A phenylalanine is the landmark of this site: it sits on a helix among acidic residues, with a strand nearby. The target is a PqqD family protein from Bacillus, and the binder is a nanobody. Every structure and outcome here is a computer prediction of binding, not a measurement.

Target: MTKYIRNPFVNSRVINNKFYISNHKQGYELNEVSKEIWVLLKNPTSINDITHYIIEEFDGDKDEISKDIEDFIIQLHSKELVDKV

Starting nanobody: QVQLQESGGGLVQSGGSLRLSCAASRNISKFSEFGWYRQAPGNQRELVASIFRLGFKAYVDSVKGRFTISRDIAENTVYLQMNSLNPEDTAVYYCKGTLGPYGDEYDYWGKGTQVTVSS

Structure prediction before any mutation:
Amino acid sequence: MTKYIRNPFVNSRVINNKFYISNHKQGYELNEVSKEIWVLLKNPTSINDITHYIIEEFDGDKDEISKDIEDFIIQLHSKELVDKV
Amino acid sequence: QVQLQESGGGLVQSGGSLRLSCAASRNISKFSEFGWYRQAPGNQRELVASIFRLGFKAYVDSVKGRFTISRDIAENTVYLQMNSLNPEDTAVYYCKGTLGPYGDEYDYWGKGTQVTVSS
């Protein structure tokens, strides 16, 4: 099962209660849900495990949450913010 | 198949503010990315700000802290609040929408709206 982990060279900061991660060119403001996912990615974690955690922690439609999480992880990987393991 | 319509551009003095809007012809909850790019004469089109499906946002460093992207899913609209404008922000601003990674990955672009910042 494919797992993802943070790229160790991506920086993070909290500014005025907003959580940012950044690569060389761009900054990314994470909301509450995406920040929780970023925290999980400190260790190798599958999309399925992320989805189960988020569904238990946040309200919403399970199918939509799963699609949102898959899109997010694919976006993070395409931007080299996370690595496949 | 997706039509994007920008509005809100214009002429503004340095230090001023503008708010851009981009309305989409279909449900934006399916968009993997929805946001703004800009192109000044003689330059390549560059990212300004985008909002993604889960709601996280990207900004180019030069606008971070001055511009705020937001969306209204019910109205199928993305907004760009531009504060503390300077002449270097002068460009044509283009709305971009991208459908999700599980199907059609087409990029859709609006026709653009001119923003001119005078000193």

Numbering runs sequentially along each chain, not by an antibody scheme. The landmark is the target's F72, on a helix with D68, E70, D71, I74, Q75 and K79. The nanobody's CDR2 spans the surface between this helix and the target's G27 to S34, while CDR1 and CDR3 touch the helix. Each mutant is compared with the baseline, the best design so far.

We begin with L54→R, F56→L and A58→S, all in CDR2, a mutant predicted to bind far more weakly. In the baseline, L54 lies against the target's V33, S34, D68 and F72, F56 against its Y28, L30 and F72, and A58 against its Y28. The mutant has no reliable docked position. Putting charge and polarity on a largely greasy surface is a plausible cause, but the changes cannot be judged separately.

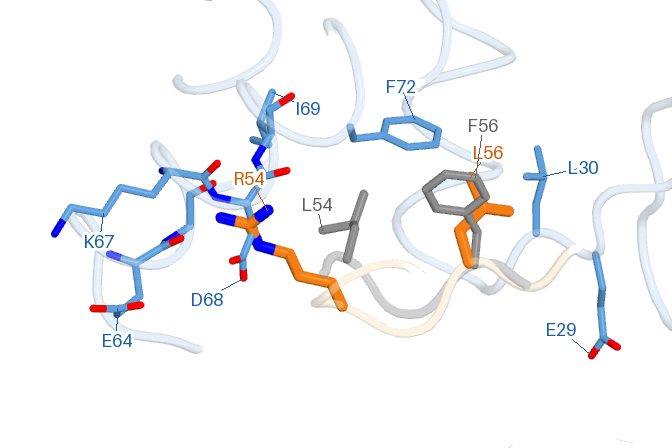
L54→R and F56→L overlaid on the earlier pose near the target's L30, D68 and F72, with old side chains gray, new ones orange and target residues blue. The close-ups each come from a single predicted structure, whose polar contacts are dashed; the description keeps to bonds found in a majority of the models.

Y102→K, in CDR3, ranks lower. The tyrosine hydrogen-bonds to the target's E70 and rests on both E70 and I74. Lysine keeps only I74, so an opposite charge nearby does not guarantee a salt bridge. Elsewhere, the binder's S32 loses its hydrogen bonds to the target's D71 and Q75, and a new salt bridge from the binder's R53 to D71 apparently does not compensate.

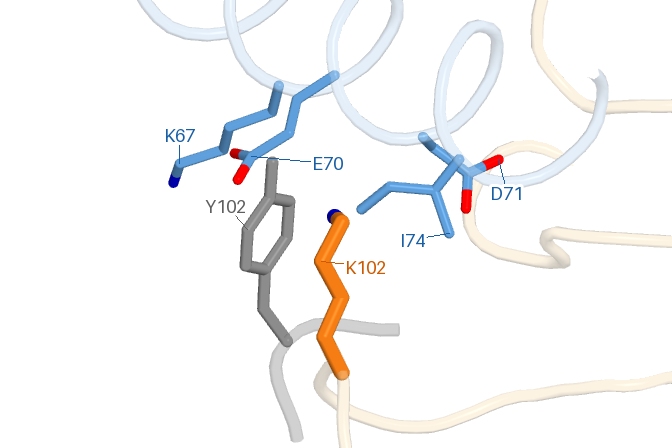
Y102→K beside the target's E70, D71 and I74.

Combining R53→V and K57→Y in CDR2 with P101→Q in CDR3 is predicted to diminish binding sharply. Originally R53 forms a salt bridge with the target's D68, K57 pairs backbone to backbone with its E29, and P101 touches its D71 and I74. No trustworthy complex emerges. Two positive charges leave an acidic neighborhood and a loop loses a rigid proline, and any of these could matter.

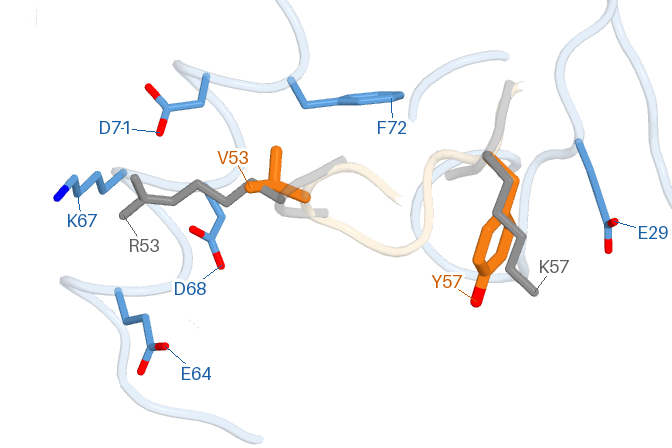
R53→V and K57→Y near the target's E29, D68 and D71.

The CDR2 mutant L54→W, K57→L, Y59→N ranks far lower. These residues all make backbone hydrogen bonds in the baseline, to the target's N31, E29 and G27 respectively. Such bonds could in principle survive a new side chain, yet the mutant finds no convincing pose. Tryptophan may be too bulky for the leucine's place, though this mutant does not isolate it.

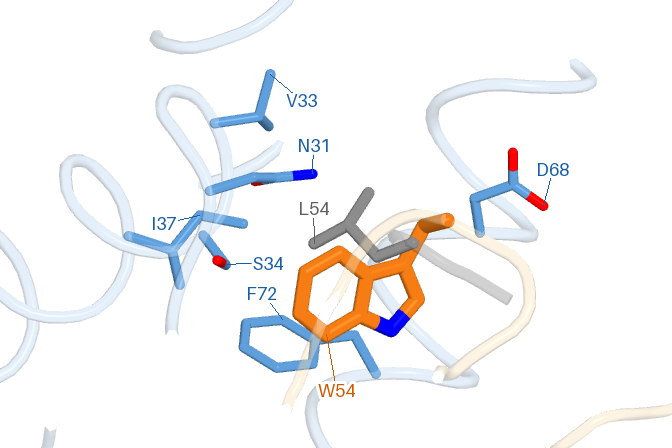
L54→W among the target's N31, V33, S34 and F72.

On its own, L54→S is predicted to bind much worse. Serine has the backbone needed to bond to the target's N31, but little carbon to lay against V33 and F72, and the docking becomes uncertain. We can infer that the leucine side chain itself helps hold CDR2 in place.

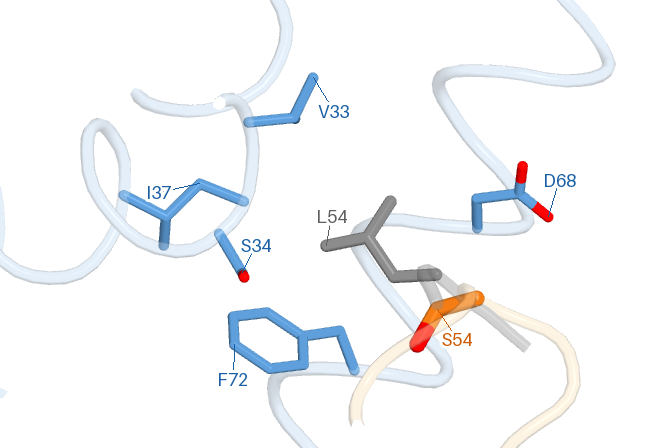
L54→S facing the target's V33, S34 and F72.

In CDR1, S32→M brings a large drop in predicted binding. The serine hydrogen-bonds to the target's D71 and Q75, and the mutant has no dependable pose. Methionine's long, nonpolar side chain is probably a poor partner for these polar groups.

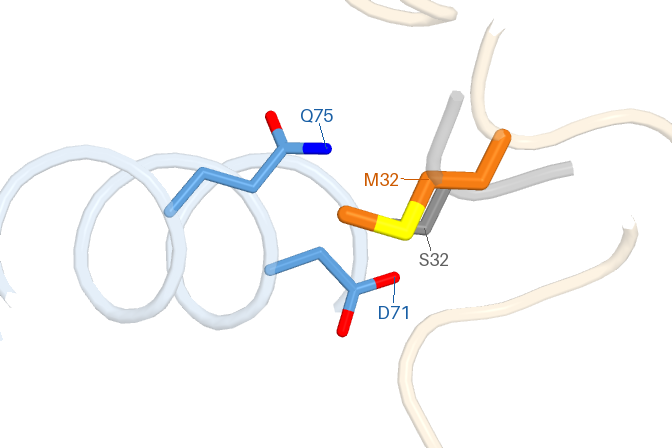
S32→M next to the target's D71 and Q75.

With Y102→L, the nanobody is predicted to bind more weakly. Leucine, like lysine, stays on the target's I74 but gives up E70, and the binder's S32 again loses its hydrogen bonds. Two quite different replacements give the same pattern, which suggests that tyrosine's reach and hydroxyl are useful at this end of the interface.

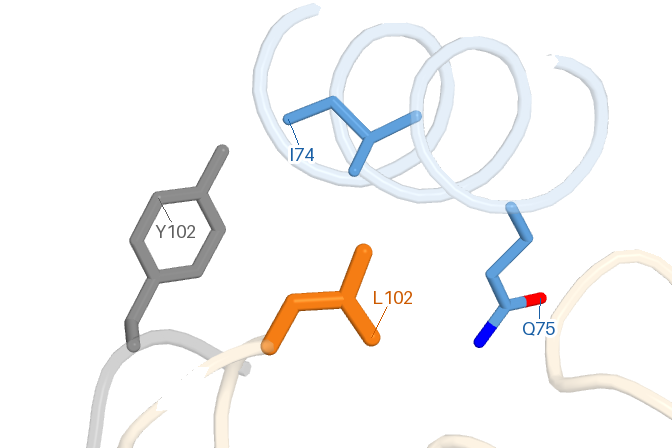
Y102→L near the target's I74 and Q75, with the old binder overlaid on the new pose.

S32→Y ranks far below the baseline. Tyrosine retains a hydroxyl, but carries it on a long, rigid ring, much farther from the backbone than serine does. It may be unable to fit against the target's D71 and Q75, although no pose is certain enough to show this.

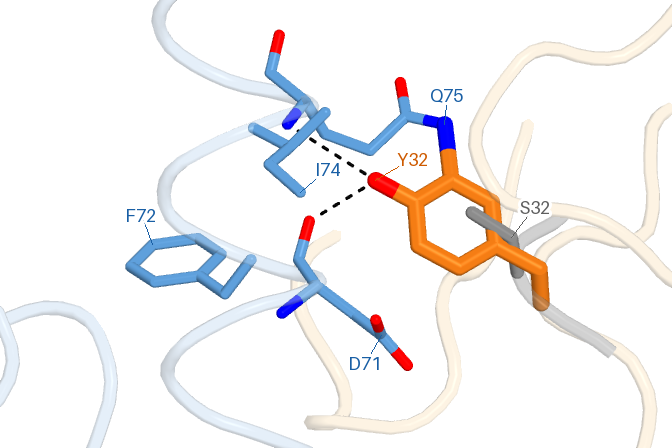
S32→Y by the target's D71, I74 and Q75.

Together, L54→I, Y59→E and Y102→R are predicted to bind far worse. The original residues meet the target at F72, G27 and E70, among other places, and the mutant does not dock convincingly. Isoleucine matches leucine in size but branches closer to the backbone, which may matter. With two tyrosines also exchanged for charged residues, the cause stays open.

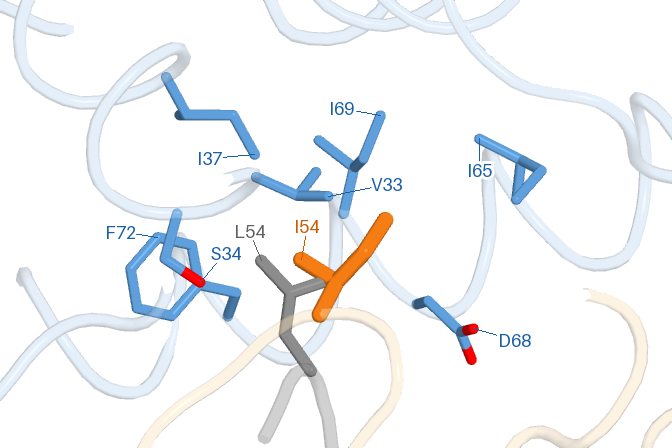
L54→I near the target's V33, I37 and F72.

The single change R53→Q is predicted to weaken binding greatly. Arginine pairs with the target's D68 and lies along D71, whereas the glutamine mutant lacks a credible pose. A likely reading is that glutamine gives up the charge attraction and, being polar, offers little greasy packing in exchange.

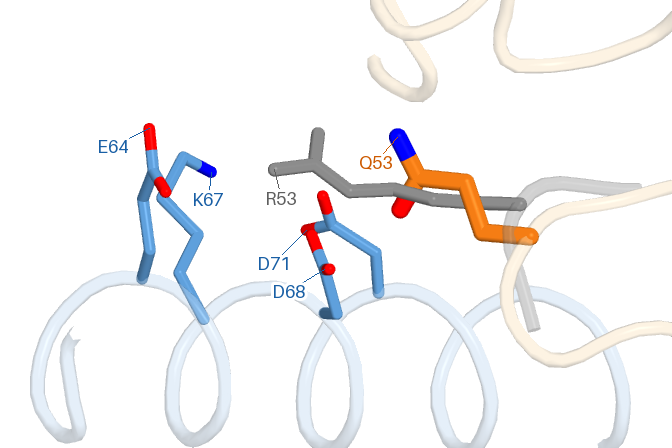
R53→Q near the target's D68 and D71.

Next come R53→L, F56→V and Y59→T, which are predicted to bind more tightly. L53 gives up the salt bridge, but nestles against the target's D71, F72 and Q75 and makes a backbone hydrogen bond to Q75. V56, though smaller than phenylalanine, still reaches the target's Y28, L30 and F72. T59 loses the backbone bond to the target's G27. Elsewhere in the binder, F52 gains contact with the target's Y28, L54 leaves V33, and S32 trades its earlier hydrogen bonds for a backbone bond to Q75. Closer nonpolar packing around F72 may explain the gain, but the credit belongs to the set. This mutant becomes the baseline.

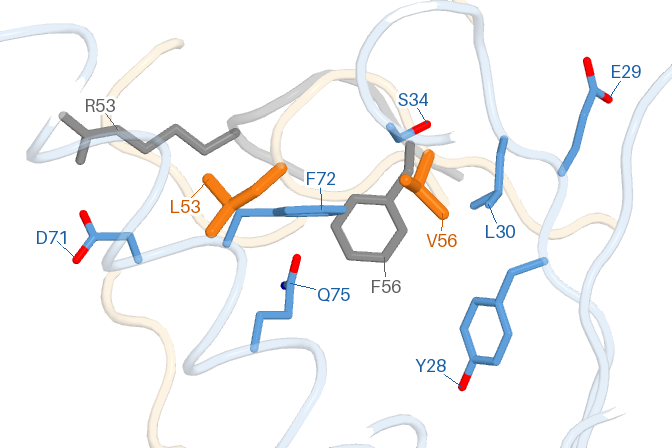
F56→V and R53→L against the target's Y28, L30, F72 and Q75.

From there, F52→D and L53→H in CDR2, with P101→V in CDR3, rank much lower. F52 had covered the target's Y28, Q75 and K79, L53 its F72 and neighbors, and P101 its I74. The mutant cannot be placed with confidence. Aspartate might seem a partner for K79, but two polar replacements probably strip too much nonpolar surface from CDR2, and the proline's share is unknown.

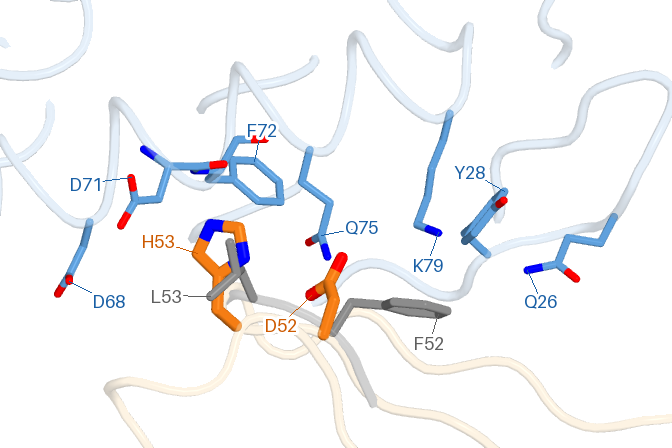
L53→H and F52→D overlaid on the earlier pose, near the target's Y28, F72, Q75 and K79.

K57→Y, now alone, is predicted to bind far more weakly. The lysine's contact is a backbone hydrogen bond with the target's E29, which tyrosine could also make, so the contacts do not explain why the pose becomes unreliable. Lysine's charge may help near that glutamate, but no salt bridge appears in the baseline.

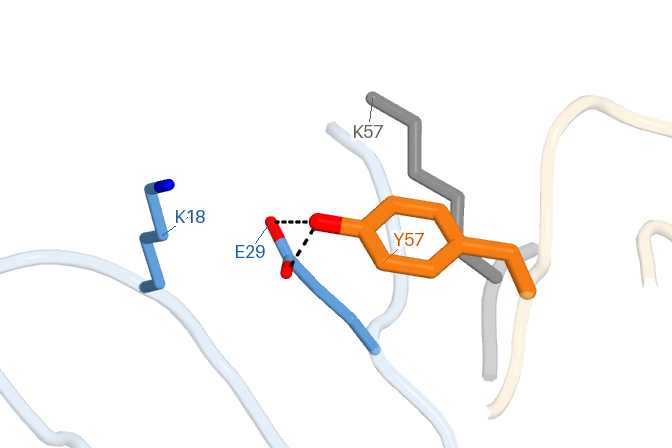
K57→Y near the target's K18 and E29.

S32→H leaves predicted binding about the same. Histidine keeps the backbone bond to the target's Q75, and it also leans on and hydrogen-bonds to D71. A compact polar ring seems to fit here, although methionine and tyrosine were tried on a different baseline. Extra contacts do not always bring a predicted gain, and serine stays.

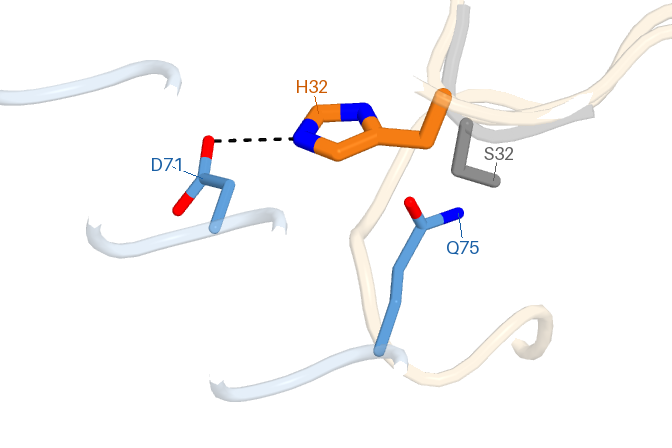
S32→H beside the target's D71 and Q75.

F52→L is predicted to boost binding. Phenylalanine touches the target's Y28, Q75 and K79, while leucine keeps Y28 and Q75 and lets go of K79. The contacts alone do not account for the gain. Perhaps the smaller, more flexible side chain settles more easily between strand and helix. L52 joins the baseline.

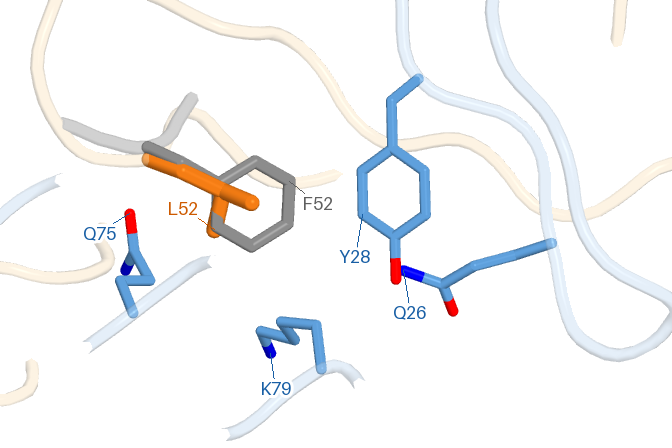
F52→L among the target's Y28, Q75 and K79.

For L54→V, the prediction is much worse binding. In this baseline the leucine rests on the target's F72 and bonds through its backbone to N31, and with valine no firm pose remains. Valine is nonpolar too, but shorter and branched next to the backbone. Taken with serine, it suggests that the site needs leucine's reach and shape as well as its greasiness.

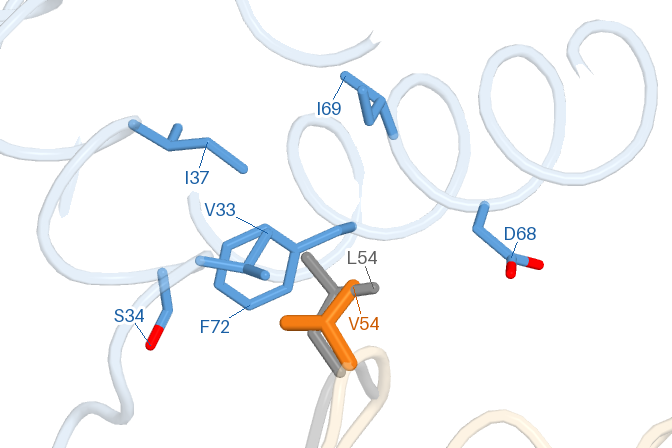
L54→V facing the target's V33, I37 and F72.

The CDR2 changes L53→D, G55→Q and K57→H rank far lower, and their docking is unresolved. Aspartate would put a negative charge where leucine meets the target's D71 and F72. G55 only grazes the target's N31, but glycine can allow a turn that other residues strain. Histidine replaces the lysine opposite the target's E29. Each is a possible cause.

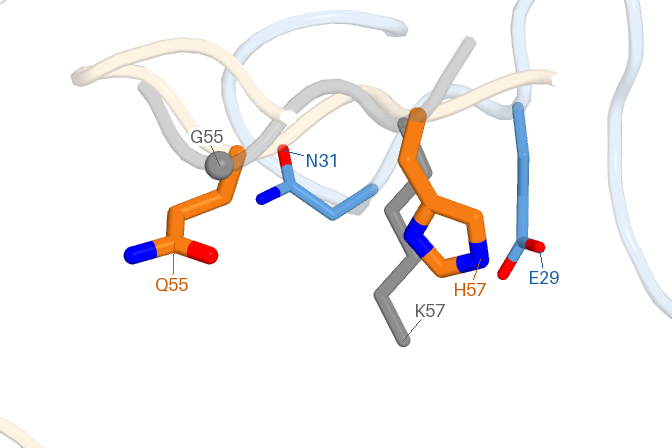
K57→H and G55→Q overlaid on the earlier pose, near the target's E29 and N31.

T59→Y, which restores the starting residue in CDR2, is predicted to bind better. Threonine only brushes the target's Q26 and G27, whereas tyrosine recovers the backbone hydrogen bond with G27. In the framework, the binder's D61 gains a backbone bond with the target's K25, and L47 contacts the target's Q26. The binder's L52 also reaches K79, while P101 leaves D71. Tyrosine seems to steady the pairing along the target's strand, so the earlier triple mutant probably gained in spite of its threonine. Y59 is carried forward.

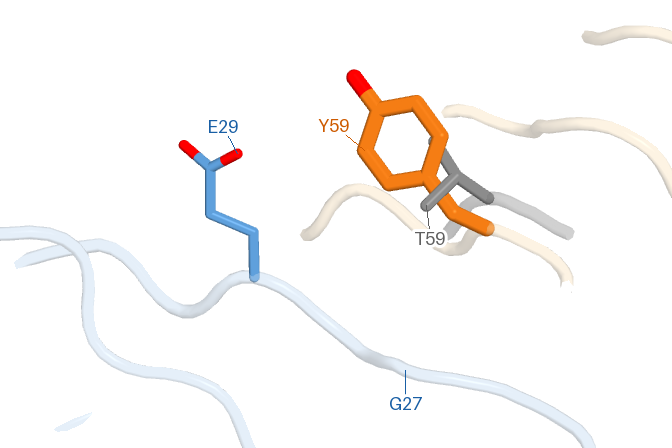
T59→Y alongside the target's G27 and E29.

V56→G is predicted to diminish binding severely. Valine sits against the target's Y28, L30 and F72, while glycine loses all three and only skims E29, N31 and S34. Both phenylalanine and valine cover this patch, so removing the side chain probably leaves a hydrophobic gap, and it may also loosen the loop.

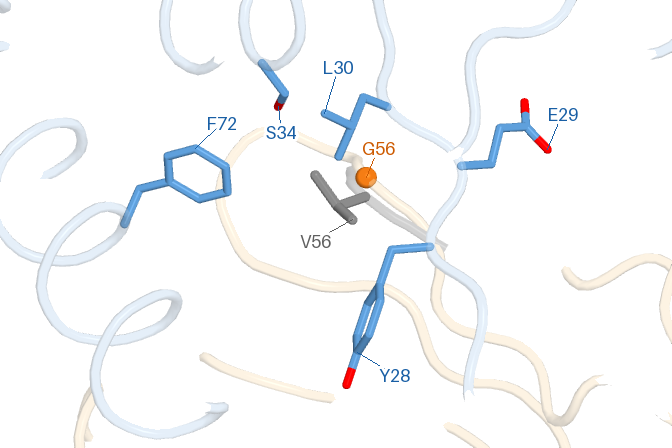
V56→G near the target's Y28, L30 and F72.

The best design overall carries F52→L, R53→L and F56→V, with tyrosine back at position 59. It ranks far higher than the starting nanobody, and its interface is predicted with confidence.

Final nanobody: QVQLQESGGGLVQSGGSLRLSCAASRNISKFSEFGWYRQAPGNQRELVASILLLGVKAYVDSVKGRFTISRDIAENTVYLQMNSLNPEDTAVYYCKGTLGPYGDEYDYWGKGTQVTVSS

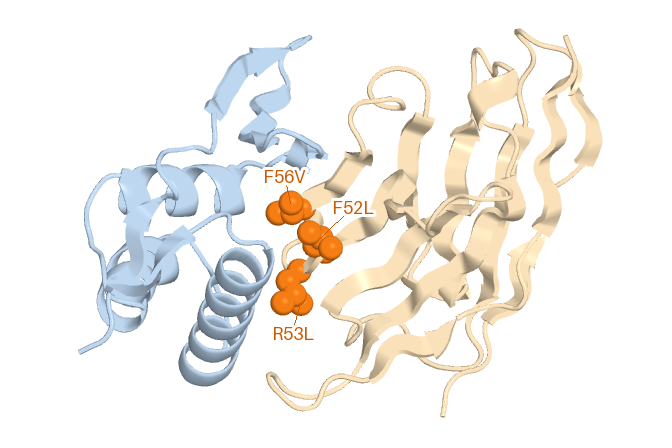
The whole final complex, with the target pale blue, the binder pale orange and side chains that differ from the start as orange spheres.

For this target, the predictions favor a CDR2 that lays aliphatic side chains over the target's Y28, L30, F72 and Q75. In the binder, that means leucine at 52, 53 and 54 and valine at 56. Position 54 appears especially demanding, since every mutant that replaces its leucine ranks far lower. Beside this patch, the predictions favor backbone pairing of the binder's K57, Y59 and D61 with the target's E29, G27 and K25, and the side chains at 57 and 59 matter even though the bonds come from the backbone.

At the edges, they favor serine or histidine at the binder's position 32, facing the target's D71 and Q75, and tyrosine at 102, against its I74. The changes to avoid are a shorter side chain at 54, glycine at 56, glutamine at 53, tyrosine at 57, and methionine or tyrosine at 32. Although the helix is acidic, the best predicted interface needs no salt bridge and appears to rely on close nonpolar packing beside paired backbones.